# Binder substitutions at the edge of a Bet v I family sheet

The target is a Bet v I/Major latex protein domain-containing protein from Mesangiospermae, possibly a single domain of it: MHGQVSNELEVDVPASKVWEIYGTTKLPQLTQEALKDFVEKVEIVGDGGVGSTVKIVFVPGVIPGITWYKKKYTKVDNENRVKETEDVEGGYLDLGFTLYRVRFEIIEKDKDSSIIKSTVEYDLKDEAAANASIISIAPYAKLAQAAKEQLIKTKA

The starting design is a 75-residue minibinder: NNITMEKIVILQGEEFTLKTEITDDYVLMTLSSEKSGKTLENQIDVYDDDTEEDVLAKYELVKPNADKNIKELVQ

Backbone model:
């Protein structure tokens, strides 16, 4: 079973400023602060380019059956402002997911505003189809909101 | 053979347009608000060998997940 879920958030900040967070290792750092109710620890290996890895350790008991996972940056397109990650170890892969991909797209609306689009895309074994219910865009929507609030506060 | 439905739903006191599209290729549910600009799209692919029962099961997975995510977004 293949599926996806996405959310868009409009931000009164230029796309280039949003990309300074999303296109770098600042995004996983913000994840640890913005999602502290879910994320206990974030470990980054690499400079934020393709091949960089991030290990996410969850607060115990927040996600049933998942303690941690590791993801790899599979696309960092600075020209089009697109970042993709794919899970490589643990977490969702232990629950019958054969693909767990996150895509961030920073879309220019005009020179002073942009859209943060977050997408979770997944493949799930048919015998584990009920586990699709654990897929949530809310963490990434909350992350986008935190990025928006940080950028608006530093807009000057 | 496509099925498209659209209606207004109230989530956390806010009006959303709910659009559901069921085709030979996907089940798609879209929630959007003109007031807040909040949006959610939730899609599950439909395969050539899916039965009508399989498609209905995919719809039943999409609907409550979309409702949950929107409630979290309006907080």
């Amino acid at each position: 079973m293949h599926g996806q879920v996405s959310n868009e958030l409009e931000v009164d900040v230029p796309a280039s400023k949003v990309w300074e967070i999303y296109g770098t290792t600042k995004l996983p750092q913000l994840t640890q602060e913005a999602l502290k109710d879910f994320v206990e620890k974030v470990e980054i290996v690499g400079d934020g380019g393709v091949g960089s890895t991030v290990k996410i350790v969850f607060v115990p008991g927040v996600i049933p059956g998942i303690t941690w996972y590791k993801k790899k940056y599979t696309k960092v397109d600075n020209e089009n402002r697109v970042k993709e990650t794919e899970d490589v170890e643990g977490g969702y892969l232990d629950l019958g997911f054969t693909l767990y991909r996150v895509r961030f797209e920073i879309i220019e609306k005009d020179k002073d505003s942009s859209i943060i689009k977050s997408t979770v895309e997944y493949d799930l074994k048919d015998e584990a189809a009920a586990n699709a219910s654990i897929i949530s865009i809310a963490p990434y929507a909350k992350l986008a909101q935190a990025a928006k609030e940080q950028l608006i506060k530093t807009k000057a | 053979n496509n099925i498209t439905m659209e209606k207004i739903v109230i989530l956390q006191g806010e009006e959303f347009t709910l659009k559901t599209e069921i085709t030979d290729d996907y089940v798609l549910m879209t929630l959007s608000s003109e007031k807040s600009g909040k949006t959610l799209e939730n899609q599950i692919d439909v395969y050539d060998d899916d039965t009508e029962e399989d498609v209905l099961a995919k719809y039943e997975l999409v609907k409550p997940n979309a409702d949950k995510n929107i409630k979290e977004l309006v907080q």

The site has two parts. The binder's fourth strand pairs with the target's N-terminal strand, making backbone hydrogen bonds along His2 to Glu8. Beside it, the binder's helix meets target Met1 and a largely nonpolar stretch of helix and loop around target Ala132, Ile137, Ala138 and Ala141.

All structures and binding outcomes here are predicted by computation, not measured. Each trial makes substitutions in the template, meaning the best binder so far.

## 1. Glu41Lys

Would swapping the starting design for the Glu41Lys variant improve the binder? Yes, an improvement is predicted, and the variant becomes the template.

Both residues at this strand position make the same backbone hydrogen bond with target Ser6, while binder Leu61 gains contact with target Ala129. Target Glu8 lies nearby, so replacing a negative charge with a positive one may relieve repulsion.

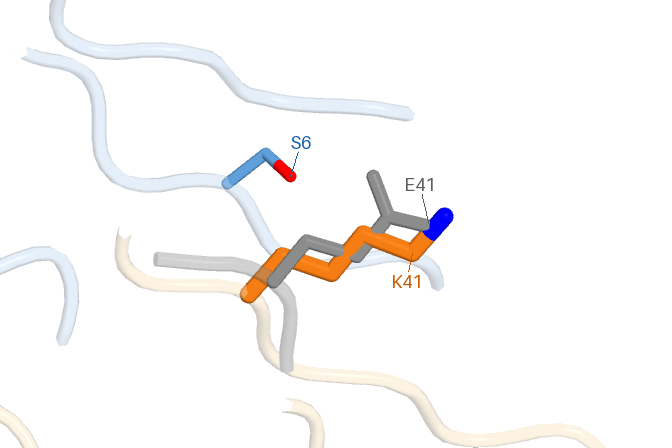
Glu41Lys beside target Ser6, with the old side chain in gray, the new one in orange and target residues in blue. The close-ups each come from a single predicted structure, whose polar contacts are dashed; the description keeps to bonds found in a majority of the models.

## 2. Asn65Ile and Val74Tyr

With Asn65Ile and Val74Tyr, does the binder become less sticky? No, it is predicted to be far stickier, and both substitutions join the template.

On the helix, Asn65 hydrogen-bonds to the backbone of target Ala132 and Ile135, whereas isoleucine rests against Ala132. Tyr74 just reaches target Asn7, where valine has no lasting contact. Binder Leu73 now meets target Ile137 and Ala138 as well as Ala141. Better nonpolar packing plausibly explains the gain, though neither substitution is tested alone.

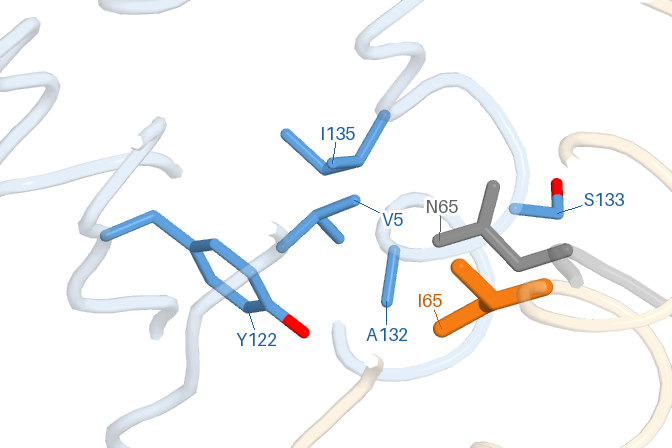
Asn65Ile among target Val5, Tyr122, Ala132, Ser133 and Ile135.

## 3. Lys41Asn, Ile65Thr and Asn69Thr

Does the variant with Lys41Asn, Ile65Thr and Asn69Thr bind more tightly than the template? No, modelled binding is far weaker, so the template stands.

Asn41 adds a hydrogen bond to target Ser6 but lacks lysine's charge. In the helix, Thr65 loses hold of target Ala132, and Thr69 trades hydrogen bonds to the backbone of target Ile135 and Ile137 for contact with Ala138. The helix appears less well anchored, although any of these substitutions may contribute.

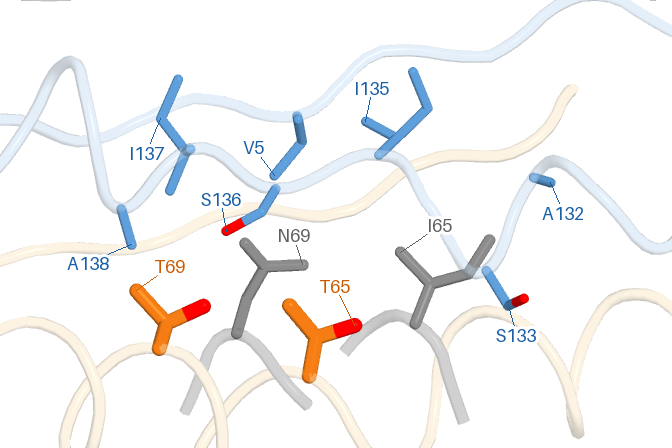
Asn69Thr and Ile65Thr facing target Ala132, Ile135, Ile137 and Ala138.

## 4. Asn42Gly

Could Asn42Gly boost binding? No, binding is expected to stay level, and the template keeps asparagine.

Asn42 lies against target Val5, while glycine only grazes Gln4 and Val5, and binder Gln43 loses its packing against target Gln4. The asparagine side chain seems to add little to the strand pairing.

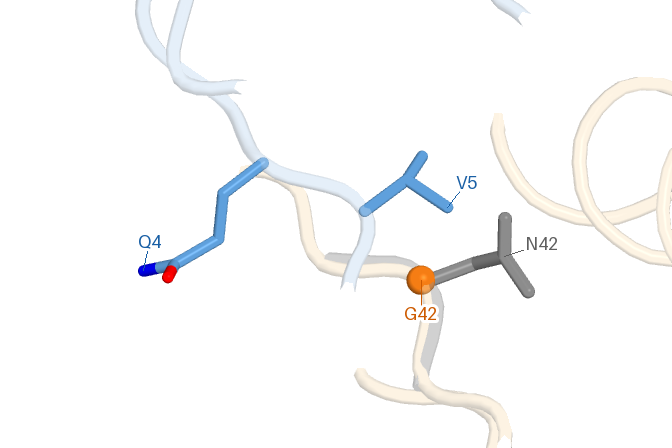
Asn42Gly opposite target Gln4 and Val5.

## 5. Asp45Thr

Would Asp45Thr be a step backward? No, the prediction is more like standing still, and the template is unchanged.

Both residues pair with target His2 through the backbone and lean against it. Threonine adds a hydrogen bond to the His2 backbone while binder Tyr47 loses its own, so the changes may cancel.

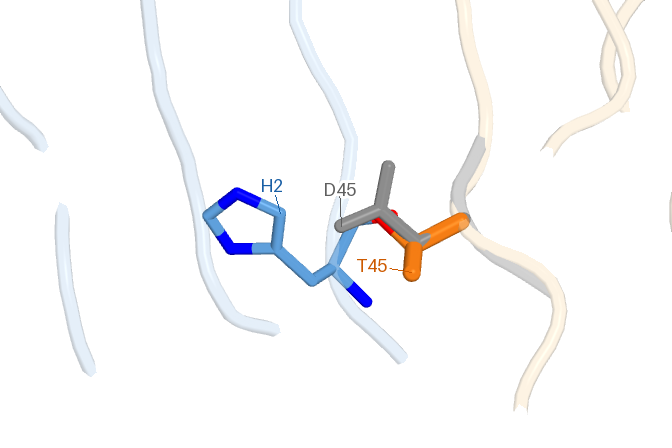
Asp45Thr next to target His2.

## 6. Gln43Tyr and Asp45Asn

Would adopting Gln43Tyr and Asp45Asn improve the binder? No, the pair is a predicted setback and is dropped.

Both strand positions keep their backbone bonds, to target Gln4 and His2 respectively, and tyrosine extends its packing to target Gly3. These contacts do not explain the decline.

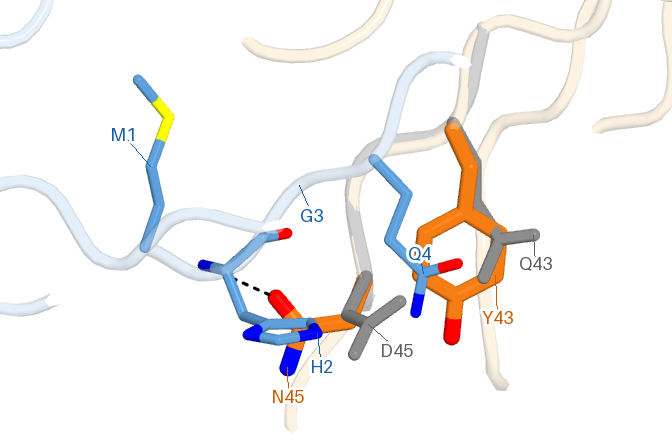
Gln43Tyr and Asp45Asn along target Met1, His2, Gly3 and Gln4.

## 7. Ser36Asn, Lys41Met and Tyr47Arg

Do Ser36Asn, Lys41Met and Tyr47Arg make the binder less sticky? Yes, far less sticky by prediction, so none is kept.

In the binder's loops, Arg47 gives up tyrosine's packing against target Met1 and its bond to the His2 backbone, and Asn36 loses a faint contact with target Glu10. Met41 still pairs with target Ser6 but is uncharged. Binder Leu61 and Leu73 also part from target Ala129 and Ala141. Losing the aromatic ring and losing the lysine may both matter.

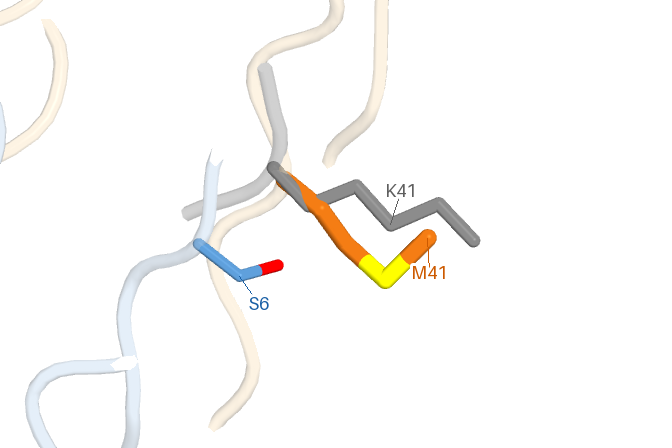
Lys41Met across from target Ser6.

## 8. Gly37Tyr and Tyr74Thr

Is binding tighter with Gly37Tyr and Tyr74Thr? No, computed binding is much weaker, and the template stays.

On the strand, Tyr37 settles against target Glu10, which glycine only brushes. Thr74, however, no longer reaches target Asn7, and binder Thr39 and Leu73 lose packing against target Glu8 and Ala141. Tyr74 may matter more than its light contact suggests, or position 37 may need glycine's flexibility.

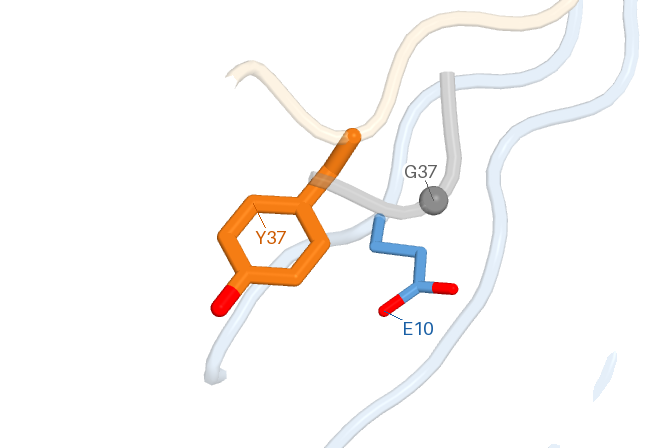
Gly37Tyr near target Glu10.

## 9. Leu40Tyr, Asn69Asp and Leu73Phe

Could Leu40Tyr, Asn69Asp and Leu73Phe strengthen binding? No, they are expected to reduce it and are set aside.

Tyr40 turns a light touch from the strand into packing against target Ile137. Asp69 bonds to target Ser136 instead of the Ile135 and Ile137 backbone, and Phe73 keeps target Ala141 but loses Asn7, Ile137 and Ala138. Aspartate lacks asparagine's side-chain hydrogen-bond donor, and a rigid ring may fit this surface less well than leucine.

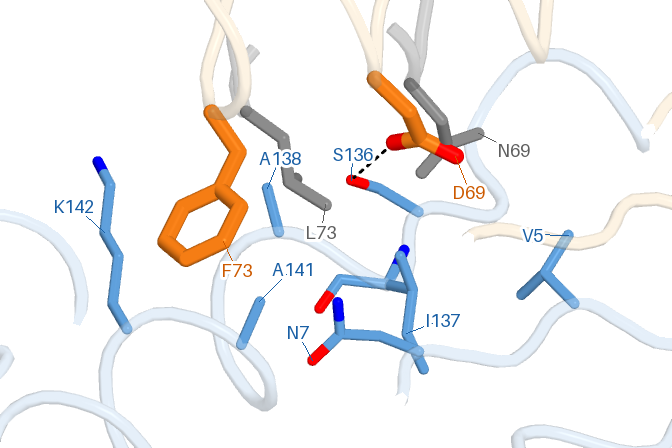
Asn69Asp and Leu73Phe with target Asn7, Ser136, Ile137, Ala138 and Ala141.

## 10. Lys41Arg

Would Lys41Arg set the binder back? No, predicted binding is about the same, and lysine remains in the template.

Arginine keeps the backbone bond to target Ser6 and adds a salt bridge with target Glu8. Since that brings no clear gain, the charge here may matter more than a particular ion pair.

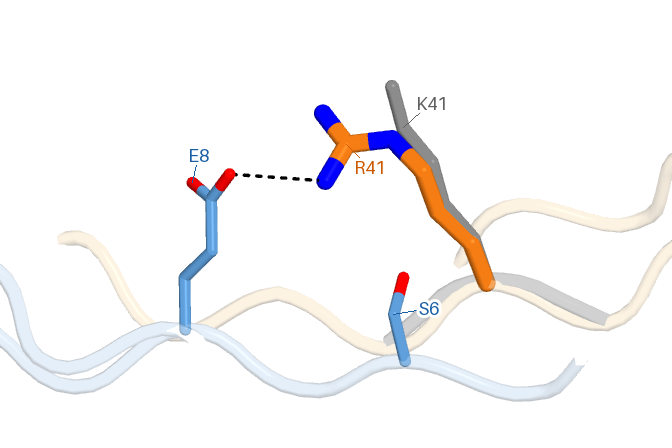
Lys41Arg with target Ser6 and Glu8.

## 11. Asp45Leu, Lys68Leu and Tyr74Arg

Would trading the template for a variant with Asp45Leu, Lys68Leu and Tyr74Arg help? No, it is a large predicted setback, and the template holds.

The binder shifts on the target, and none of the new residues makes a steady contact. Position 45 loses its pairing with target His2, helix position 68 its bond to the target Ile135 backbone, and position 74 its brush with target Asn7. With strand and helix both disturbed, no single cause stands out.

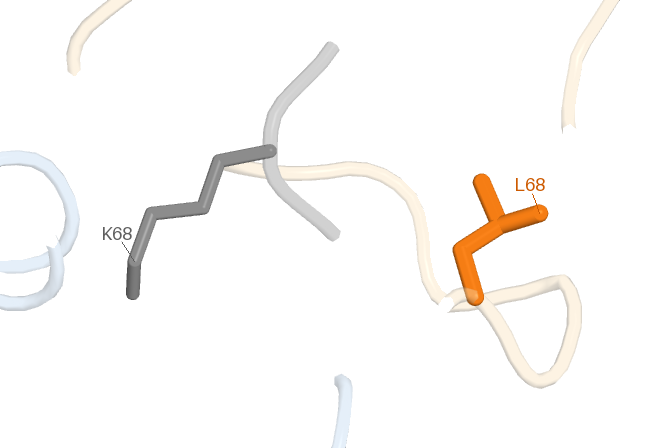
Lys68Leu, with the old binder laid onto the new pose and no target residue close enough to draw.

## 12. Lys68Ala, Leu73Met and Tyr74Ala

With Lys68Ala, Leu73Met and Tyr74Ala, does the binder lose stickiness? Yes, it is modelled as much less sticky, and the variant is discarded.

Ala68 cannot make lysine's bond to the target Ile135 backbone, and Ala74 falls short of target Asn7. Met73 merely skims Asn7, where leucine packs against it and target Ile137, Ala138 and Ala141. Together these losses probably loosen the end of the helix.

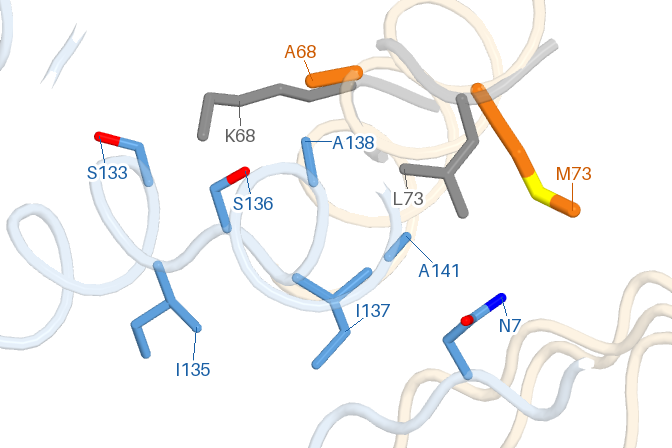
Leu73Met and Lys68Ala near target Asn7, Ile135, Ile137, Ala138 and Ala141.

## 13. Gln43Leu and Asn69Trp

Does the variant with Gln43Leu and Asn69Trp grip more tightly? No, its predicted grip is far weaker, and neither substitution is retained.

Leu43 preserves glutamine's contacts with target Gln4. Trp69 still lies against target Ile137 but loses the bonds to the Ile135 and Ile137 backbone. Binder Leu61 and Ile65 also leave target Ala129 and Ala132, suggesting that the bulky ring unseats the helix.

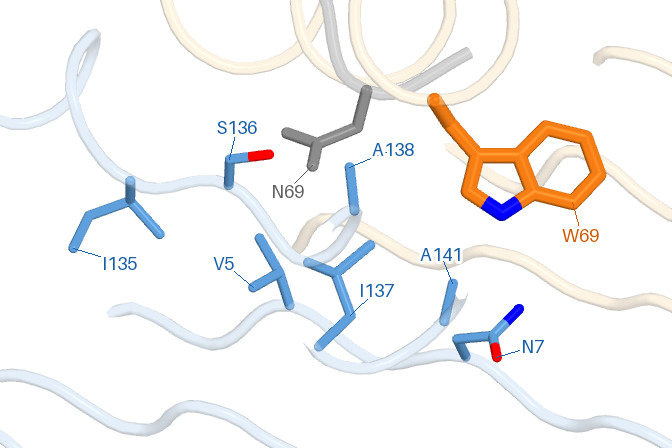
Asn69Trp amid target Val5, Asn7, Ile135, Ser136 and Ile137.

## 14. Lys38Asn and Asn42Tyr

Could Lys38Asn and Asn42Tyr raise affinity? No, they lower the predicted affinity, leaving the template as it is.

Position 38 remains in marginal contact with target Glu8, and Tyr42 meets target Val5 as asparagine does, but binder Thr39 loses its packing against Glu8. Removing a positive charge near that glutamate, or crowding the strand with a ring, could be responsible.

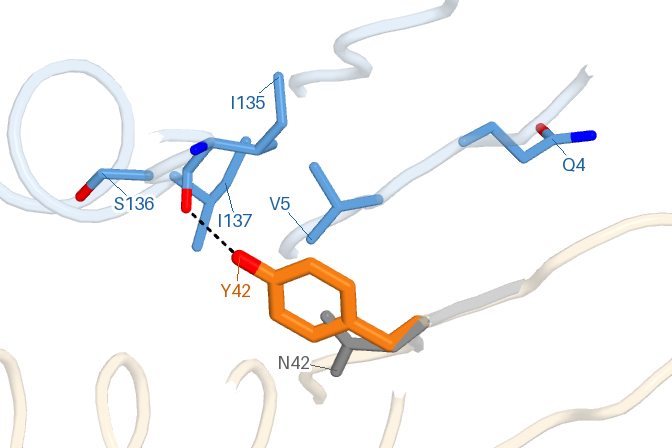
Asn42Tyr beside target Gln4, Val5, Ile135, Ser136 and Ile137.

## 15. Asn69Gln and Tyr74Phe

Would Asn69Gln and Tyr74Phe be a step backward? Yes, computed binding worsens, so they are not carried forward.

The longer Gln69 reaches target Val5 and keeps the bond to the Ile135 backbone, but not the one to Ile137. Phe74, lacking a hydroxyl, loses touch with target Asn7, and binder Leu73 slips from target Ile137 and Ala141. Even conservative substitutions seem able to upset this fit.

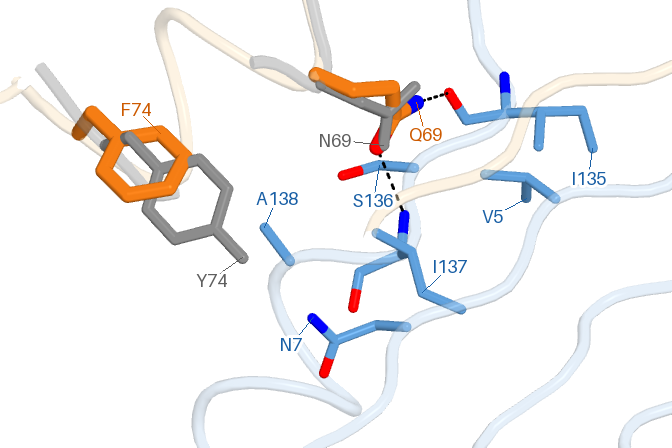
Asn69Gln and Tyr74Phe with target Val5, Asn7, Ile135 and Ile137.

## 16. Thr39Val, Asn42Val and Leu73Ile

Would switching to Thr39Val, Asn42Val and Leu73Ile improve the binder? Yes, an improvement is predicted, and this variant becomes the template.

Val39 keeps threonine's contacts with target Asn7 and Glu8, and Val42 offers target Val5 a nonpolar partner. Ile73 holds target Ala138 and Ala141 but releases Asn7 and Ile137. Binder Tyr74 now hydrogen-bonds to target Asn7, while binder Lys68 loses its bond to target Ile135. Valine's preference for strands may help, but the credit belongs to the set.

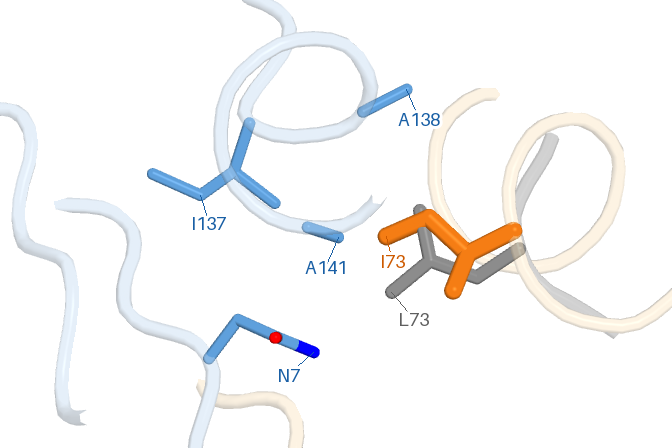
Leu73Ile facing target Asn7, Ile137, Ala138 and Ala141.

## What the target wants

The best design overall carries Thr39Val, Glu41Lys, Asn42Val, Asn65Ile, Leu73Ile and Val74Tyr: NNITMEKIVILQGEEFTLKTEITDDYVLMTLSSEKSGKVLKVQIDVYDDDTEEDVLAKYELVKPIADKNIKEIYQ

It is predicted to bind far better than the start, with a confidently modelled interface.

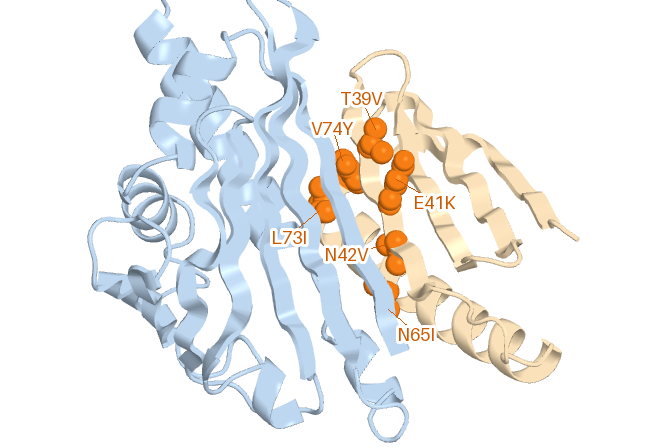
The final complex, with the target in pale blue, the binder in pale orange and side chains that differ from the start as orange spheres.

The predictions favor a binder strand whose positions 39, 41, 43 and 45 pair through the backbone with target Glu8, Ser6, Gln4 and His2. Lysine or arginine suits position 41, and valine fits at 39 and 42. Binder Ile44, Tyr47 and Leu61 supply nonpolar cover for target Met1.

On the helix, they favor branched aliphatic residues at 65 and 73 against the target's alanines, asparagine at 69 to bond with the backbone of target Ile135 and Ile137, and tyrosine at 74 to reach target Asn7. Binder Glu72, never varied, adds a bond to target Ser136.

They disfavor glutamate at 41, along with variants that replace Tyr47, Asn69 or Tyr74 or put aromatic rings at 37, 40, 42, 43 or 73. Apart from the charge at 41, these preferences come from combined substitutions, so each is an inference about an individual position.